Researcher: The target is protein cim from Enterobacterales.

Target sequence: MIIEKIAEHISMAEAAQDWLRQRGSRVTDIRVFMRRPLLEIACPPAELVQRATRIIERCETGTRSVWIASLNDCQIIWR

Starting binder: SIVEENLEKWRKLRERVRKSGLSRSDKVVLIIAISVVIKEVEEKGPEAVTDEEYMKLFFKQIEGRLKSKEAKAFLKEFEGLIKEFAKEIKAAQ

The predicted pose of the binder on its target:
């Protein structure tokens, strides 16, 4: 049901945002991708950097790296 | 179609929320709320949002998580779009 899904997604995103803020990271963009919250951040904490996967993103001007990690069932990305 | 036109309106509202000066806390709530509704309509069709009593409970829960008046205004705008959509769907049935 929509109400149950929204509460679950909001709780996951809020927990991830709090965890990130405590470690000096800043959420710069919020999306939902593949039914999970996706948070773009600045200043990724070492705990996420150590376990991140690098993905190559193709864009109009070429290619660039995007790092991705999981936190509290959210996807966290940074460039 | 009615569904596709309204989905685009909701995506545009979501972008306005994303680009706004709202706090990150209020943006989390609004962007996720709009995104879940979009996905439910895409997957289950327009009937996902036509039950007026259920949607009232949904919007009440979202409003309770918002802090600023500006965020609540975005929610009211979204609620208006959903009510208009529900009317259009019922009229087409």
């Amino acid at each position: 049901m929509i109400i149950e899904k929204i509460a679950e997604h909001i709780s996951m995103a809020e927990a991830a945002q709090d965890w990130l803020r405590q470690r000096g990271s800043r959420v710069t963009d919020i999306r939902v991708f593949m039914r999970r919250p996706l948070l773009e951040i600045a200043c990724p904490p070492a705990e996420l950097v150590q376990r991140a996967t690098r993905i190559i993103e193709r864009c109009e001007t070429g290619t660039r790296s995007v790092w991705i990690a999981s936190l509290n069932d959210c996807q966290i990305i940074w460039r | 179609s009615i569904v596709e036109e309204n989905l685009e309106k909701w995506r545009k509202l979501r972008e306005r929320v994303r680009k706004s000066g709202l706090s990150r806390s209020d943006k989390v709530v609004l962007i996720i709320a709009i995104s879940v509704v979009i996905k439910e309509v895409e997957e289950k069709g327009p009937e996902a949002v036509t039950d007026e009593e259920y949607m009232k409970l949904f919007f009440k829960q979202i409003e309770g998580r918002l802090k600023s008046k500006e965020a609540k205004a975005f929610l009211k705008e979204f609620e208006g779009l959903i009510k208009e959509f529900a009317k259009e769907i019922k009229a087409a049935q």

Modeller: Every structure and outcome here comes from a prediction, and none from a measurement.

Researcher: The first round puts R65L into helix 4 of the starting binder, our template. What happens?

Modeller: It ranks lower. Arg65 lies against the target's Ile10 and forms a salt bridge with its Glu14. Leucine cannot pair with that charge, but the variant's placement is too uncertain to establish a cause.

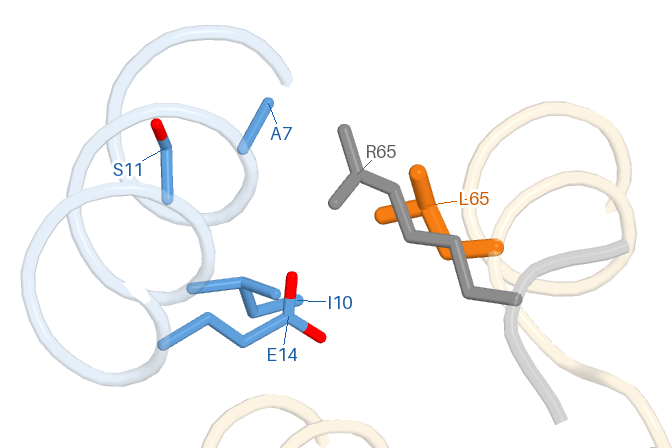
R65L, with the old side chain gray, the new one orange, and target residues Ala7, Ile10, Ser11 and Glu14 blue. Each close-up shows one of several predicted models, with close polar atoms joined by dashes; the text follows the consensus of the predictions, so the two can differ.

Researcher: And Y54D, in the same helix?

Modeller: It ranks about level, so the template stays. Tyr54 covers the target's Ile2 and Ile3 and hydrogen-bonds to their backbone. The aspartate variant has no reliable placement, so contacts cannot explain the tie.

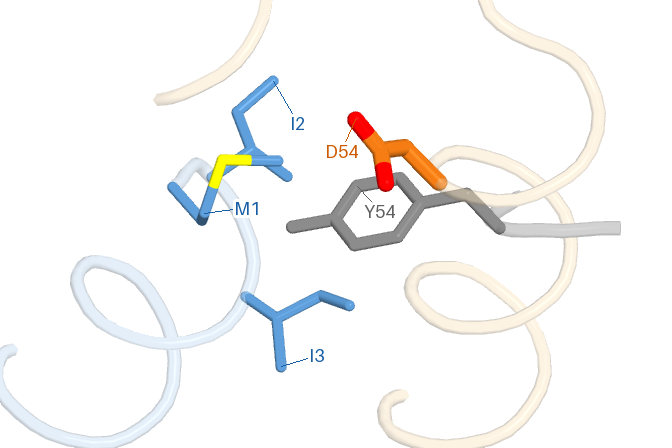
Y54D beside target residues Met1, Ile2 and Ile3.

Researcher: What about E40P in helix 2?

Modeller: It comes out behind in the prediction. Glu40 touches the target's Ile2 and pairs with its Lys5. Proline removes the charge and tends to disrupt helices; either could matter, though the resulting arrangement is uncertain.

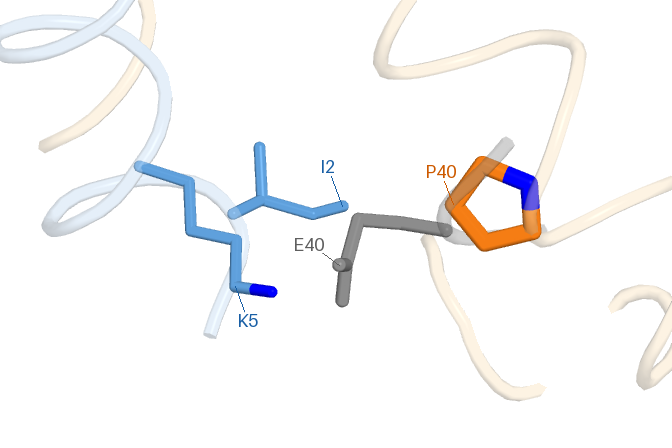
E40P with target residues Ile2 and Lys5.

Researcher: How does R18V in helix 1 fare?

Modeller: This variant is expected to be a weaker binder. Arg18 reaches a target strand, forming a salt bridge with Asp29 and a hydrogen bond to the Ile30 backbone. Valine's side chain can make neither, and where it would sit is unclear.

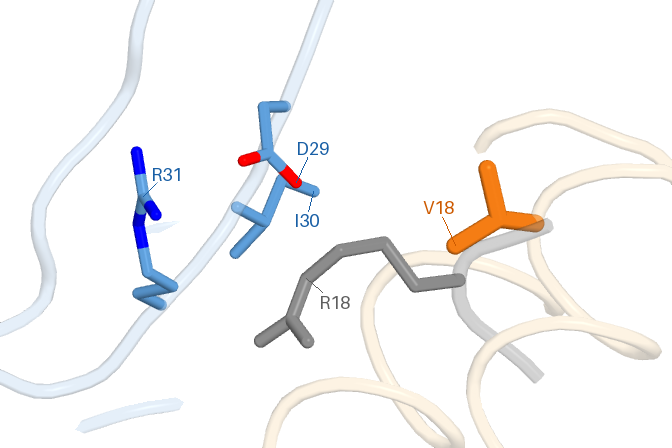
R18V near target residues Asp29, Ile30 and Arg31.

Researcher: What does L57F do in helix 4?

Modeller: The ranking hardly moves. Leu57 only grazes the target's Ile3, while phenylalanine rests against it. Binder Glu40 meanwhile loses its close fit with target Lys5, so the changes may offset each other.

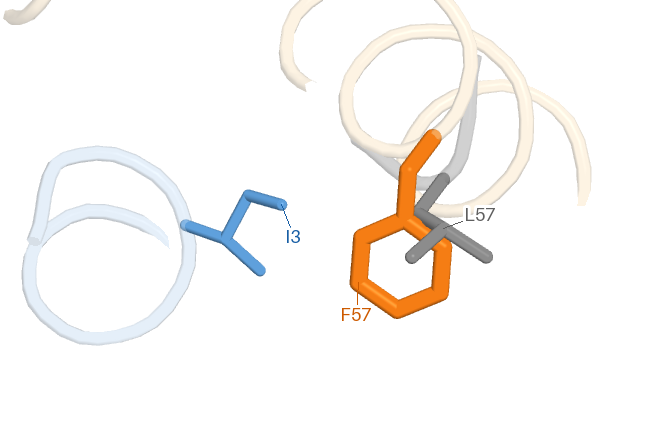
L57F beside the target's Ile3.

Researcher: And Q61E, a turn further along?

Modeller: It is computed to be neutral. Gln61 brushes the target's Ile3, and glutamate only skims its Ile3 and Ala7. Elsewhere, binder Arg18 gains contact with target Arg31, and binder Arg65 loses its bridge to target Glu14.

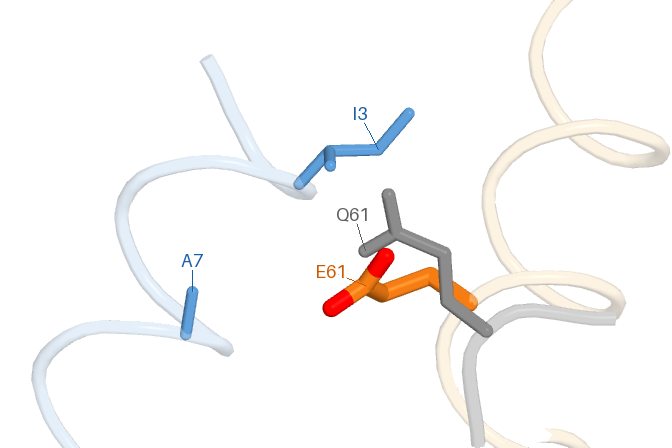
Q61E with target residues Ile3 and Ala7.

Researcher: How about E43W in helix 2?

Modeller: It comes out about even. Glu43 forms a salt bridge with Arg35 in a target loop, whereas tryptophan finds no lasting partner. That bridge therefore seems to contribute little.

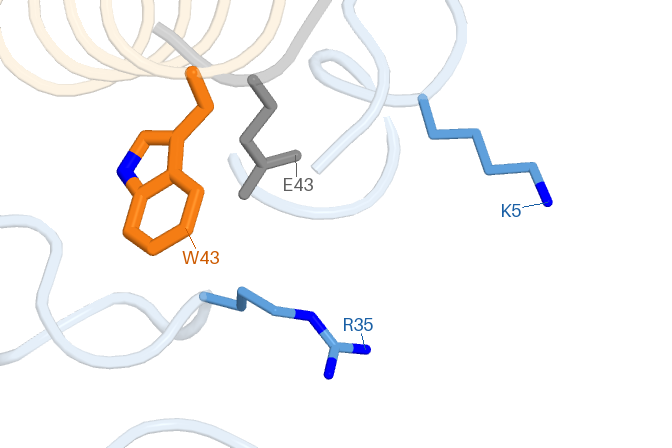
E43W with target residues Lys5 and Arg35.

Researcher: What about F58M in helix 4?

Modeller: It comes out far ahead in the prediction and becomes the template. Phe58 meets Ile2, Ile3 and Ile6 on the target's helix; methionine keeps Ile3 and Ile6. Its flexible chain may fit among these branched side chains better than a rigid ring.

The surroundings shift too. Binder Leu57, Arg65 and Arg18 settle against target Ile3, Ala7 and Arg31, respectively. The binder gives up Arg65's salt bridge, Arg18's hydrogen bond to the target backbone and Ile62's contact with target Ile6.

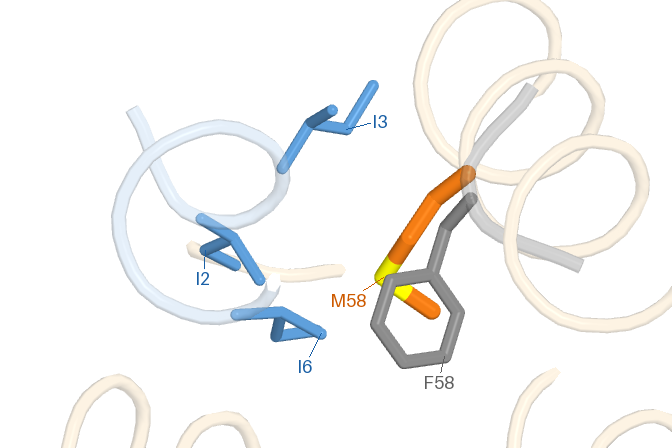
F58M among target residues Ile2, Ile3 and Ile6.

Researcher: With Met58 in place, what does I31V do in helix 2?

Modeller: It ranks about the same. Ile31 touches the target's Ile30 and Arg31, and the shorter valine retains only Ile30, suggesting that the extra reach is dispensable.

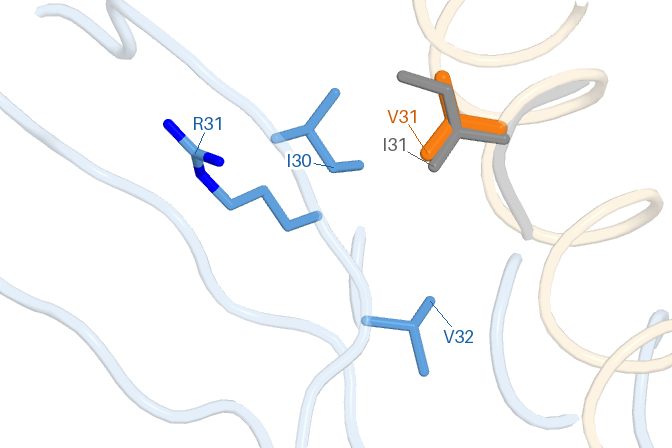
I31V beside target residues Ile30, Arg31 and Val32.

Researcher: And V28W, on the same helix?

Modeller: That replacement is computed to be unfavorable. Val28 sits against the target's Ile30; tryptophan also reaches its Ala13, Glu14, Gln17 and Val27. However, binder Arg24 loses its hydrogen bond to the target's Val27 backbone. The large ring may crowd the space between the target's helix and strand.

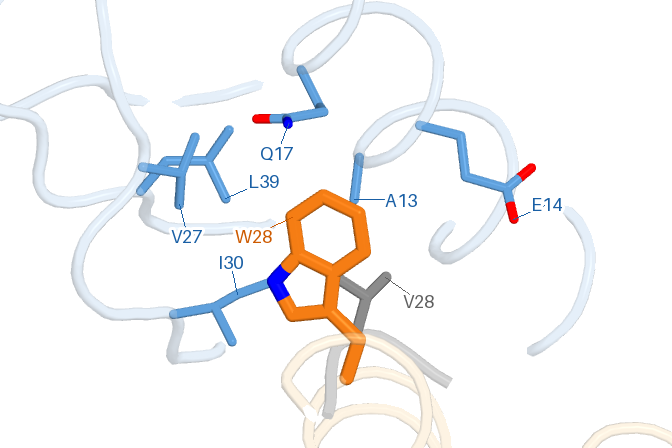
V28W among target residues Ala13, Glu14, Gln17, Val27 and Ile30.

Researcher: How does R65I fare?

Modeller: It ranks lower. In this template Arg65 leans on the target's Ala7, while isoleucine scarcely reaches its Ile10. The bridge to target Glu14 is already absent, so arginine's length or polarity may be what both leucine and isoleucine lack.

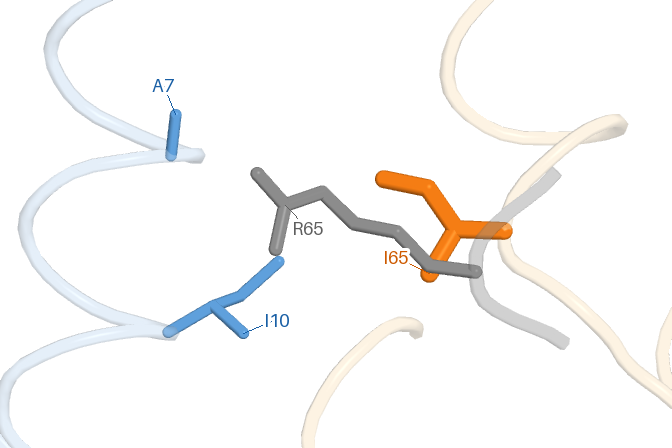
R65I with target residues Ala7 and Ile10.

Researcher: What happens with Y54V?

Modeller: The prediction puts it level with the template. Valine keeps contact with the target's Ile3 but loses tyrosine's hydrogen bonds to the target backbone. Gains elsewhere, including binder Val36 against target His9 and binder Ile62 against target Ile6, may compensate.

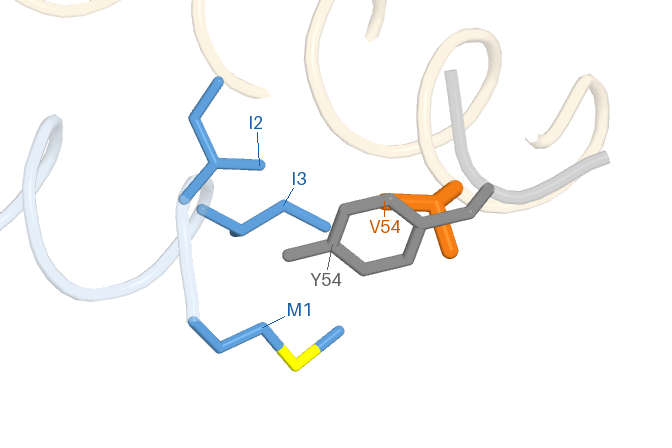
Y54V beside target residues Met1, Ile2 and Ile3.

Researcher: And R24M in helix 2?

Modeller: It is expected to be a stronger binder and becomes the template. Arg24 lies along the target's Val27, Thr28 and Ile30, hydrogen-bonding to the backbone of Val27 and Thr28. Methionine loses those bonds but keeps the neighbors and adds target Asp29. A flexible, nonpolar chain may cover this strand without the cost of partly burying a charge.

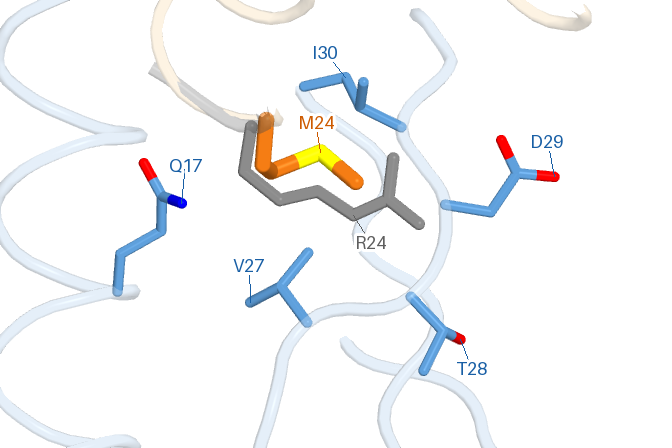
R24M along target residues Val27, Thr28, Asp29 and Ile30.

Researcher: With Met24 and Met58 carried forward, what does K39G do in helix 2?

Modeller: It ranks higher and joins the template. Lys39 rests against the target's Arg35, whereas glycine makes no consistent contact. Removing a positive charge beside another may help, even though glycine usually destabilizes helices. That is only an inference, since no new contact accounts for the gain.

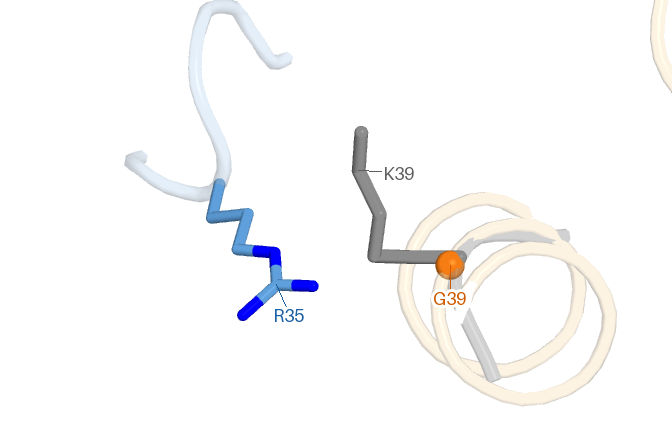
K39G near the target's Arg35.

Researcher: What about R18I on that template?

Modeller: It comes out far behind in the prediction. Arg18 touches the target's Asp29 and Arg31, pairing with the former despite the latter's like charge. Isoleucine retains only Arg31. Binder Ile32 and Met58 also lose touch with target Ile30 and Ile2, respectively. A new salt bridge from binder Glu15 to target Arg31 apparently cannot compensate.

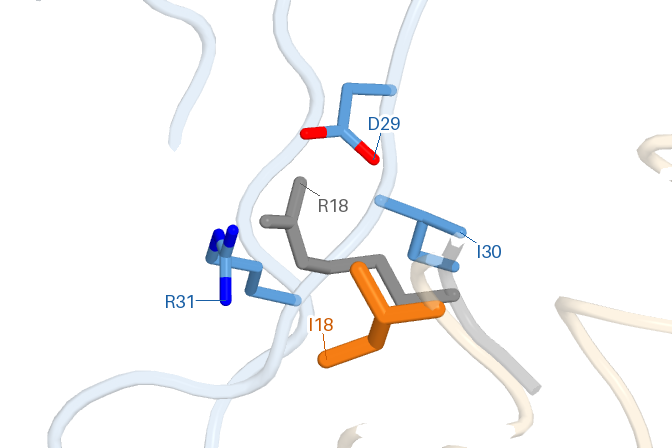
R18I beside target residues Asp29, Ile30 and Arg31.

Researcher: And the polar replacement R18Q?

Modeller: It is computed to be unfavorable. Glutamine hydrogen-bonds to the target's Ile30 backbone and touches its Arg31, but loses Asp29. A neutral hydrogen bond seems a poor substitute for the charge pair.

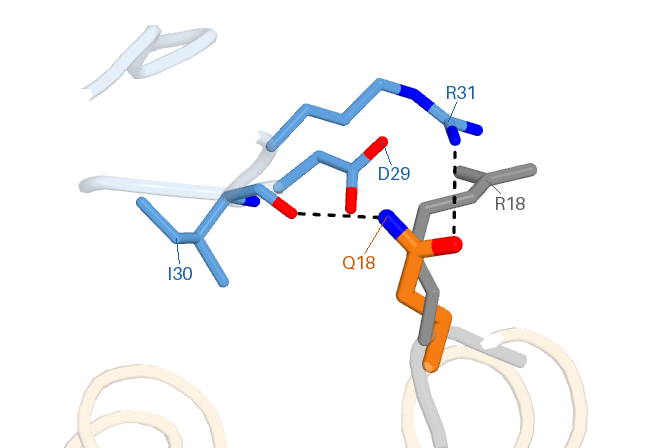
R18Q with target residues Asp29, Ile30 and Arg31.

Researcher: What does the reversal M24R do?

Modeller: A weaker binder is expected. Arginine regains the hydrogen bond to the target's Thr28 backbone but loses methionine's contacts with its Val27 and Asp29. Methionine is thus preferred with either lysine or glycine at binder position 39.

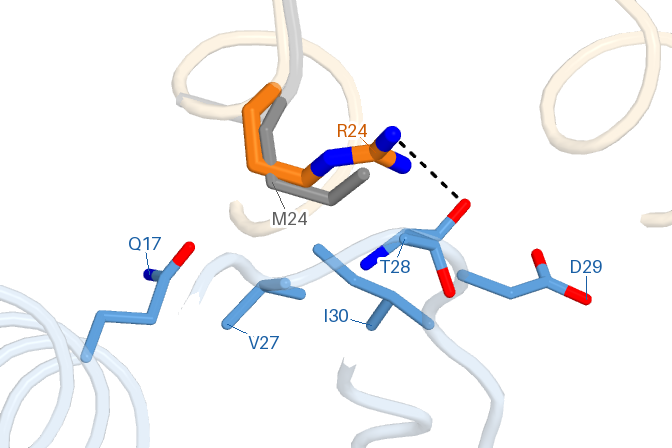
M24R along target residues Val27, Thr28, Asp29 and Ile30.

Researcher: How does Y54L fare?

Modeller: Its rank is essentially unchanged, so tyrosine stays. Leucine still covers the target's Ile2 and Ile3, without the hydrogen bonds to their backbone and that of Met1. As with valine, those bonds appear dispensable.

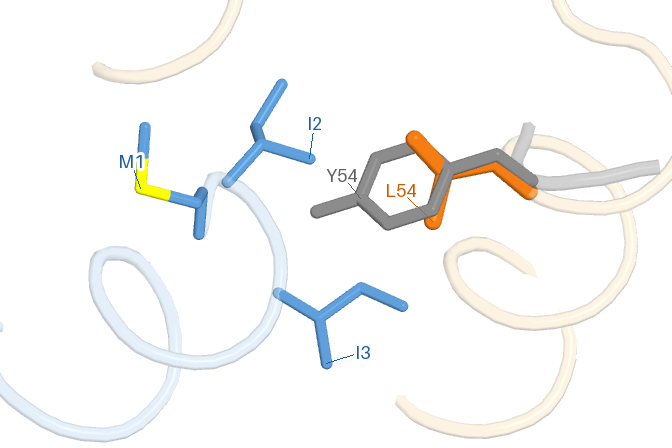
Y54L beside target residues Met1, Ile2 and Ile3.

Researcher: And R18G?

Modeller: It ranks lower. Glycine gives up arginine's contacts with the target's Asp29 and Arg31 and forms no stable ones of its own. Like valine, isoleucine and glutamine, it cannot make the salt bridge, which is plausibly their shared problem.

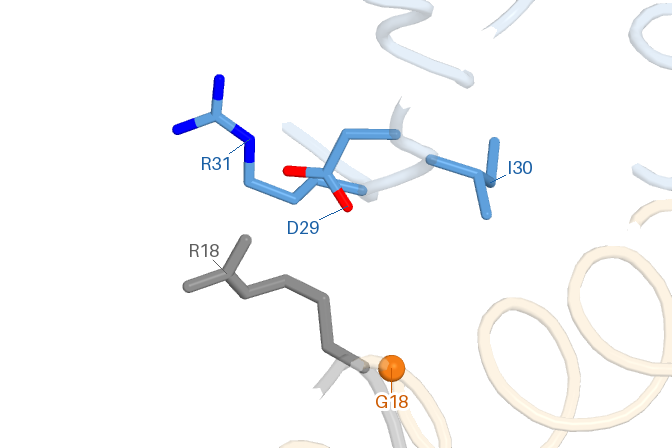
R18G near target residues Asp29, Ile30 and Arg31.

Researcher: Which design ranks highest overall?

Modeller: The template carrying F58M, R24M and K39G. It comes out far ahead of the start in the prediction, with a confidently modelled interface.

Final binder: SIVEENLEKWRKLRERVRKSGLSMSDKVVLIIAISVVIGEVEEKGPEAVTDEEYMKLMFKQIEGRLKSKEAKAFLKEFEGLIKEFAKEIKAAQ

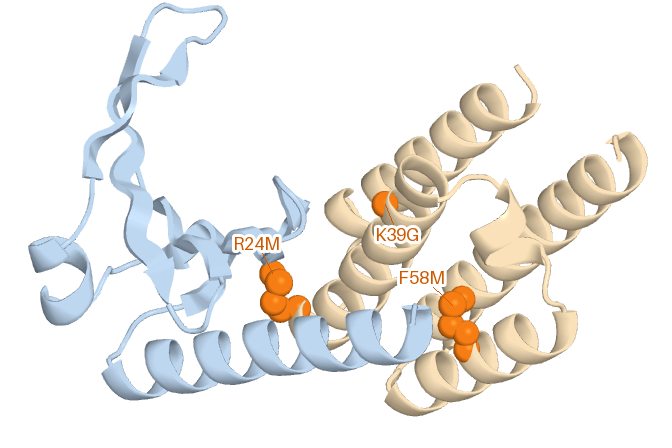
The whole final complex, with the target pale blue, the binder pale orange and the replacements R24M, K39G and F58M as orange spheres.

Researcher: What does this target want from a binder?

Modeller: The predictions favor nonpolar cover for the target's helix and neighboring strand, with flexible methionines at binder positions 58 and 24. In the final design, Met58 meets target Ile2, Ile3 and Ile6, and Met24 follows target Val27 through Ile30. Binder Val28, Val29, Ile31, Ile32, Ala33 and Val36 form the nonpolar face between them.

They also favor arginine at binder position 18, paired with target Asp29, arginine over leucine or isoleucine at 65, and glycine over lysine at 39, near target Arg35. Binder positions 31, 43, 54, 57 and 61 tolerate the replacements tried. The choices to avoid, on these predictions, are an uncharged residue at 18, arginine at 24, bulky tryptophan at 28, proline at 40 and phenylalanine at 58.